Target, the UPF0284 protein YN1551_0030 from Saccharolobus islandicus: MIKEYYGAETFILNKDFAYILVIGTTDVSLIPGLTIAGATPELTHFTPAADAEYVLLGKCKSINTIPVSPTGIPTPALLTRASLSFINPLKIVVNAGSRILPKIPYIDLQGEPGKDIRKQALSMEKVNNIMENSIKLGEELSNEYELIMIGESIPAGTTTAMATLLALGYDAMDKVSSASPDNPKELKRKVVEEALRNLPTDSLQRLAKVSDPVLLGVAGTSLGFKGKILLAGGTQMTAAAAIINEFDKNKLKDITIGTTKWIVEDKFADMLSLAKQVGVKVLASMLDLSISAYEGIRAYEKGYVKEGVGAGGSAIMALVRGVSNNTLVRKIDELYSELVGSNNLHI

Starting binder, a 123-residue nanobody: QVQLVETGGGLVQPGGSLRLSCTASGFTFSDYAMNWVRQAPGKGLEWLSGISYSGGSTSYADSVKGRFTISRDNAKNTLYLQMNSLQPDDTAVYFCARESGYWSDVYKPFDYWGQGTQVTVSS

The site consisted mostly of target loops, with some helical residues. The binder's CDR1 reached target Lys302 and Tyr304, CDR2 gathered around target Glu295, and CDR3 spanned the target loops containing Pro70, Ala156 and Ser180. Numbering is sequential along each chain and follows no antibody scheme.

All structures and binding outcomes here were computed rather than measured. Each trial was built on and compared with the template, the best design up to that point.

Trial 1 applied Ser57Arg and Val106Thr, and predicted binding probably went down. Binder Ser57 had hydrogen-bonded to target Glu295, while Val106 lay against target Pro32, Ala156 and Leu187. The variant could not be placed reliably, leaving the cause unclear.

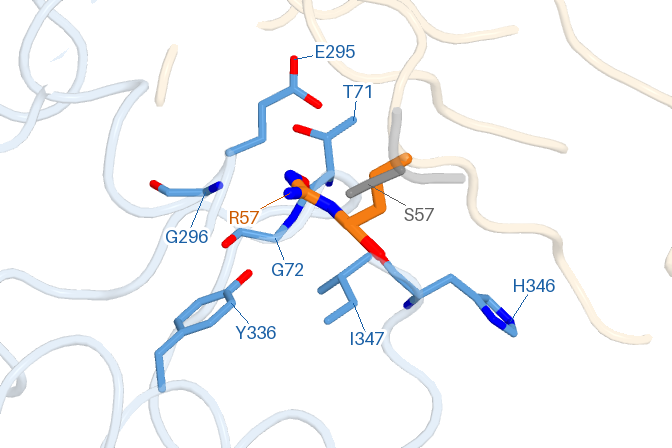
Ser57Arg near target Thr71 and Glu295, with the old side chain gray, the new one orange and target residues blue. These views use one predicted model apiece and draw its polar contacts as dashes; some don't hold up in repeat predictions, and the text doesn't count them.

In trial 2, with Ser104Arg and Val106Thr, modelled engagement remained about steady, and the template was kept. Arg104 retained a backbone hydrogen bond to target Ala156 and added a salt bridge to target Glu152, while Thr106 bonded to target Leu34. The pose shifted, however, and binder Ser59 and Phe110 lost contacts, perhaps offsetting the gains.

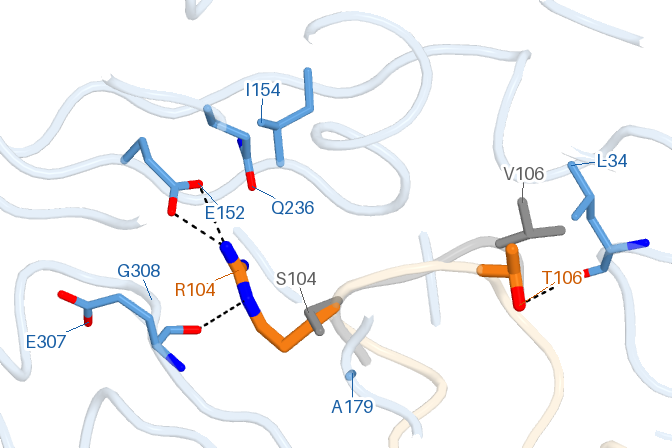
Ser104Arg and Val106Thr with target Leu34, Glu152 and Ala179.

Trial 3 introduced Val106Thr and Tyr107Phe, and binding was predicted to weaken. Tyr107 had only grazed target Gly33 and Leu34. Without a dependable model of the complex, neither its lost hydroxyl nor the threonine could be blamed.

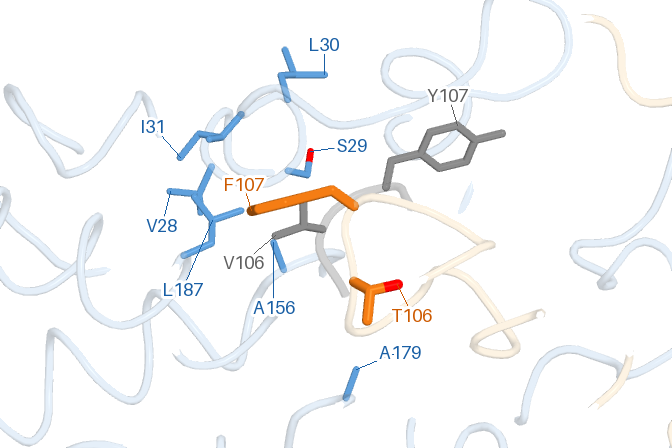
Val106Thr and Tyr107Phe with target Val28, Ile31 and Leu187.

In trial 4, the Val106Ala variant was computed to engage the target slightly more strongly, and it became the template. Alanine gave up valine's packing and just brushed target Pro155 and Ala156, while binder Pro109 gained contact with target Thr40. The smaller side chain may have let the loop settle differently.

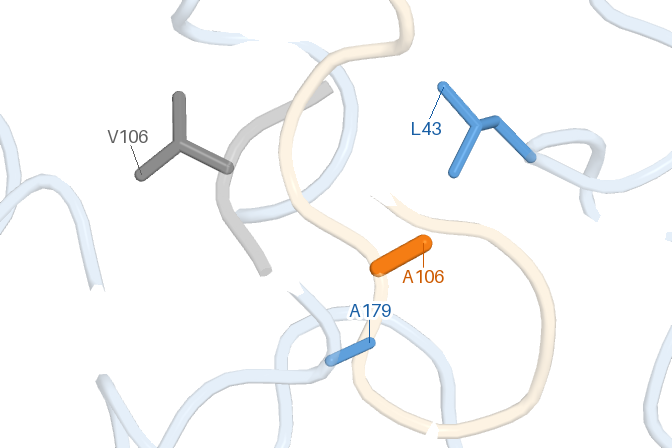
Val106Ala near target Leu43 and Ala179, with the old binder laid onto the new pose.

With Ala33Val and Ala106Thr in trial 5, predicted binding fell sharply. Ala33 had rested on target Thr71, its backbone bonded to target Tyr304. No reliable pose emerged, though a branched side chain could plausibly have crowded that spot.

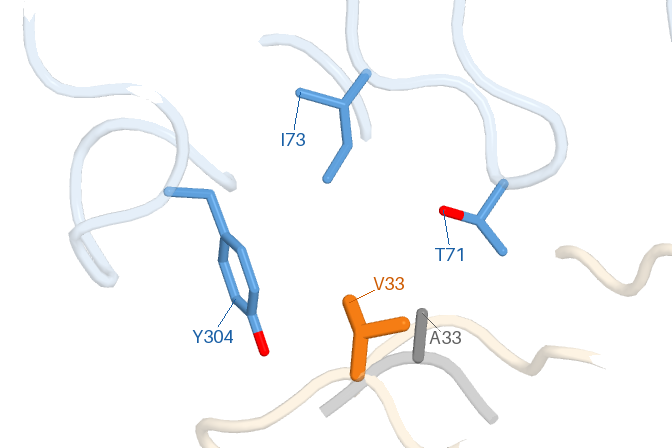
Ala33Val with target Thr71, Ile73 and Tyr304.

Trial 6 paired Ala106Thr with Lys108Arg, and modelled engagement likely faded. Thr106 skimmed target Ala179, and neither lysine nor arginine at binder position 108 had a steady partner. The contact between binder Pro109 and target Thr40 disappeared, which may have contributed.

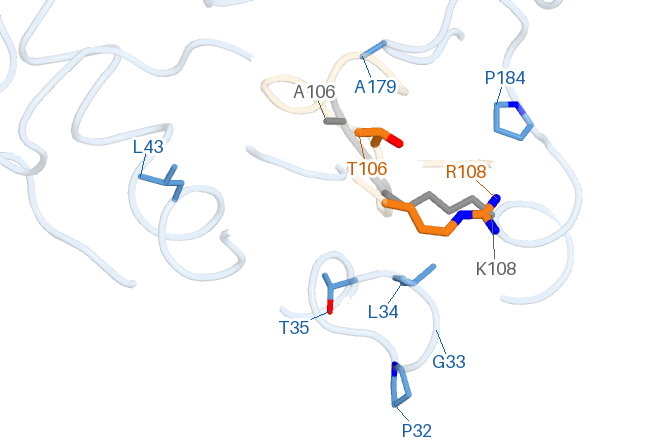
Ala106Thr and Lys108Arg with target Leu34, Thr35 and Ala179.

When trial 7 introduced Ala106Arg alone, binding was predicted to weaken greatly. The model found no convincing placement. A long, charged side chain presumably fitted poorly where alanine had sat near target Pro155 and Ala156.

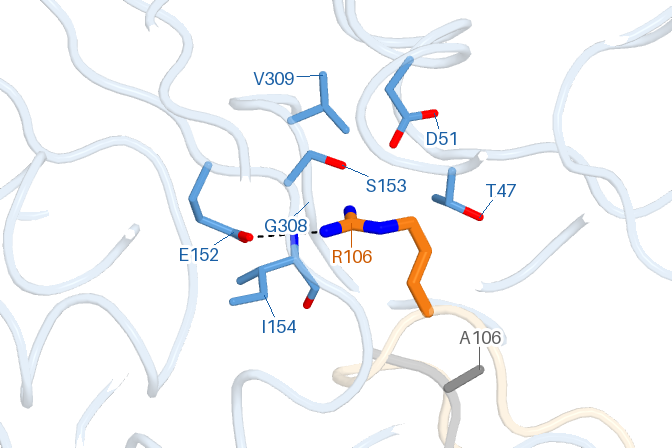
Ala106Arg with target Asp51, Glu152 and Ile154.

In trial 8, the variant with Ala106Thr and Lys108Ser was predicted to engage slightly more strongly, and both substitutions entered the template. Thr106 made only glancing contact with target Ser178, but Ser108 hydrogen-bonded to the backbone of target Leu34. Trial 6 differed only at position 108, so this bond may explain serine's advantage over arginine.

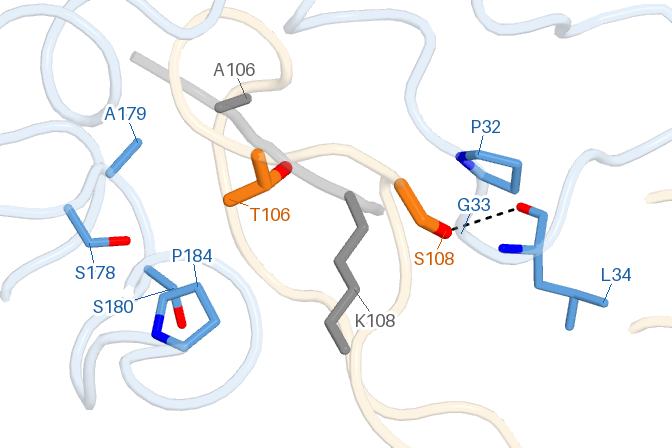
Ala106Thr and Lys108Ser with target Leu34, Ser178 and Ala179.

Trial 9 applied Tyr107Pro and Ser108Lys, and computed binding went down. In this template, Tyr107 lay against target Val28, Ser29, Ile31 and Leu187 and hydrogen-bonded to target Thr159. Proline kept only the Ser29 contact, and Lys108 lost the bond to target Leu34. Either loss could have mattered.

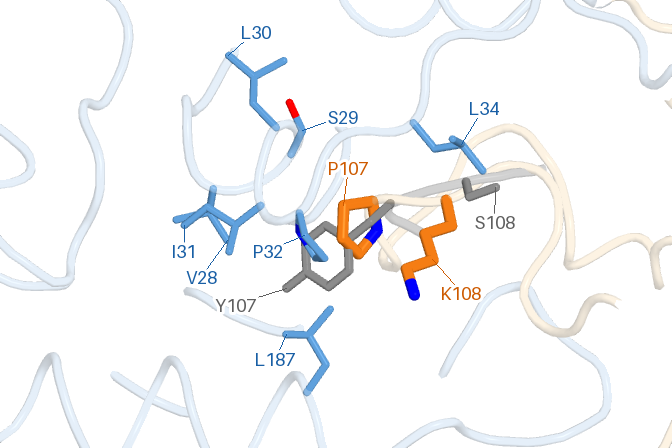
Tyr107Pro and Ser108Lys with target Ser29, Leu34 and Leu187.

With Ser108Lys and Pro109Gly in trial 10, predicted engagement faded. Lys108 found nonpolar contacts that included target Ile36 and Leu43, but binder Ser100 and Asp105 lost hydrogen bonds to target Ser180 and Thr158, respectively. Exchanging rigid proline for flexible glycine may have loosened CDR3.

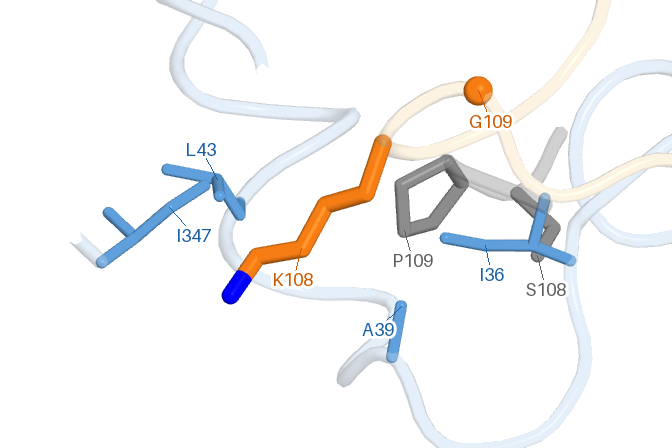
Ser108Lys and Pro109Gly near target Ile36 and Leu43, with the old binder laid onto the new pose.

Trial 11 introduced Tyr53Trp and Ser108Lys, and binding was expected to weaken severely. Tyr53 had leaned against target Ala299 and Lys302. The larger indole ring might not suit that helical surface, but the pose was too uncertain to tell.

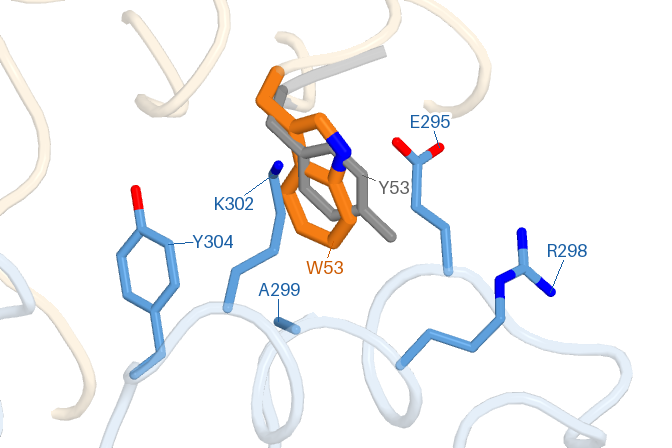
Tyr53Trp with target Glu295, Ala299 and Lys302.

In trial 12, the variant with Tyr107Gly and Ser108Lys was modelled to engage about as strongly as the template, which stayed in place. Glycine lost the tyrosine's packing, while binder Trp103, Thr106 and Pro109 picked up target Pro67, Leu187 and Ile36, respectively. The loop may have compensated by rearranging, so the ring did not appear essential.

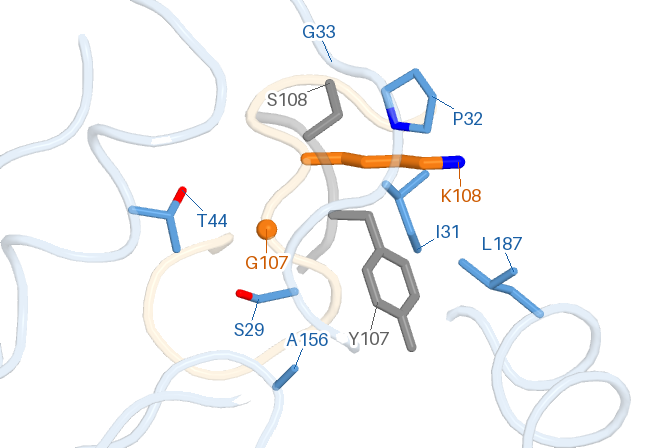
Tyr107Gly and Ser108Lys with target Ser29, Ile31 and Leu187.

Trial 13 applied Ser59Tyr and Ser108Lys, and predicted binding went up, making this the template. Ser59 had hydrogen-bonded to the backbone of target Pro70. Tyr59 instead bonded to the backbone of target Thr71 and packed against that residue, and binder Ser57 regained a bond to target Glu295. Lys108 had no steady contact, so tyrosine seemed the likelier contributor, although it was never tested alone.

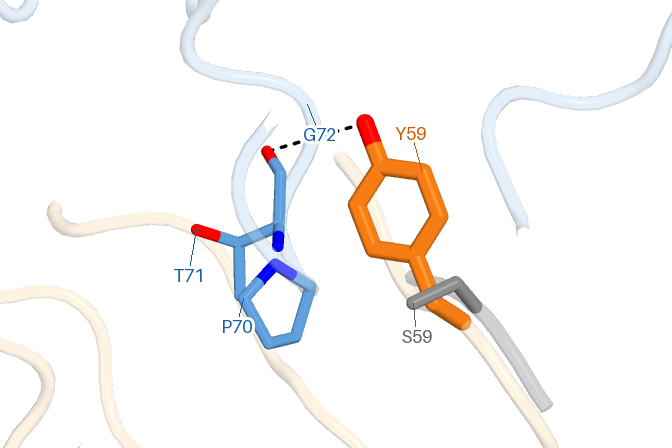
Ser59Tyr with target Pro70, Thr71 and Gly72.

With Ala33Thr and Tyr59Ser in trial 14, computed engagement faded drastically. Both replaced residues had touched target Thr71, and the variant had no trustworthy pose. Branching at position 33, loss of the ring, or both could have been responsible.

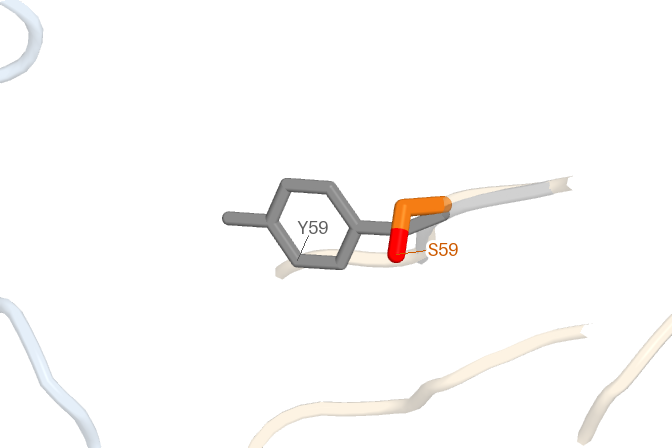
Tyr59Ser, with the old binder laid onto the new pose and no target residue close enough to draw.

When trial 15 introduced Tyr59Ser and Ser104His, binding was predicted to weaken greatly. Ser59 returned to the backbone of target Pro70, and His104 met target Thr47, whereas Ser104 had made only faint contacts. Losing the tyrosine may have hurt, but packing was gained elsewhere, and the contacts did not explain so large a drop.

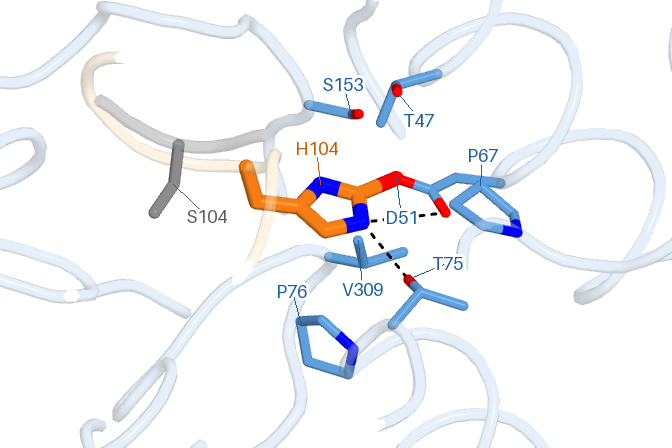
Ser104His with target Thr47, Asp51 and Pro76.

The best design overall came from trial 13: QVQLVETGGGLVQPGGSLRLSCTASGFTFSDYAMNWVRQAPGKGLEWLSGISYSGGSTYYADSVKGRFTISRDNAKNTLYLQMNSLQPDDTAVYFCARESGYWSDTYKPFDYWGQGTQVTVSS

It differed from the start only by Ser59Tyr and Val106Thr, since position 108 had returned to lysine. Its predicted binding was far better than the starting binder's, and its interface was modelled with moderate confidence.

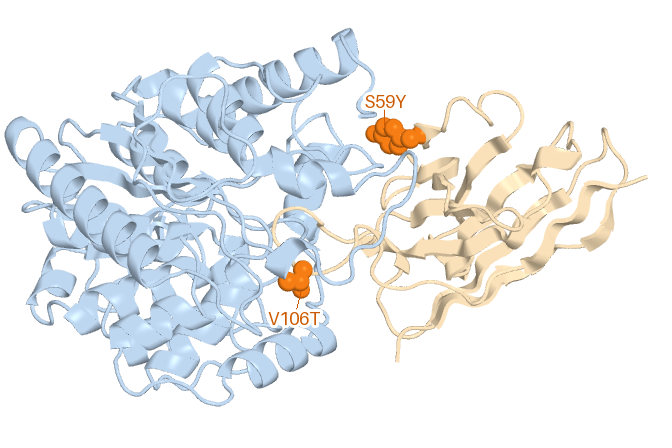
The final complex, with the target pale blue, the binder pale orange, and binder Tyr59 and Thr106 as orange spheres.

Overall, the predictions favored a binder that enclosed the target loop at Pro70 and Thr71, using aromatic Trp47, Tyr59, Trp103 and Phe110, hydrogen-bonding Glu99 and small Ala33. The best design also kept Ser52, Ser54 and Ser57 as hydrogen-bond donors to target Glu295. Its Asp31, Arg98 and Asp105 complemented the charges of target Lys302, Asp182 and Lys188, respectively. Most of these binder positions were never varied, so their roles rested on modelled contacts alone.

At binder position 106, the predictions accommodated compact alanine or threonine and strongly disfavored arginine, while position 108 accepted serine or lysine. On the weaker evidence of paired substitutions, they also argued against branching at 33, tryptophan at 53, a return to serine at 59, histidine at 104, proline or phenylalanine at 107, glycine at 109 and, less certainly, arginine at 57.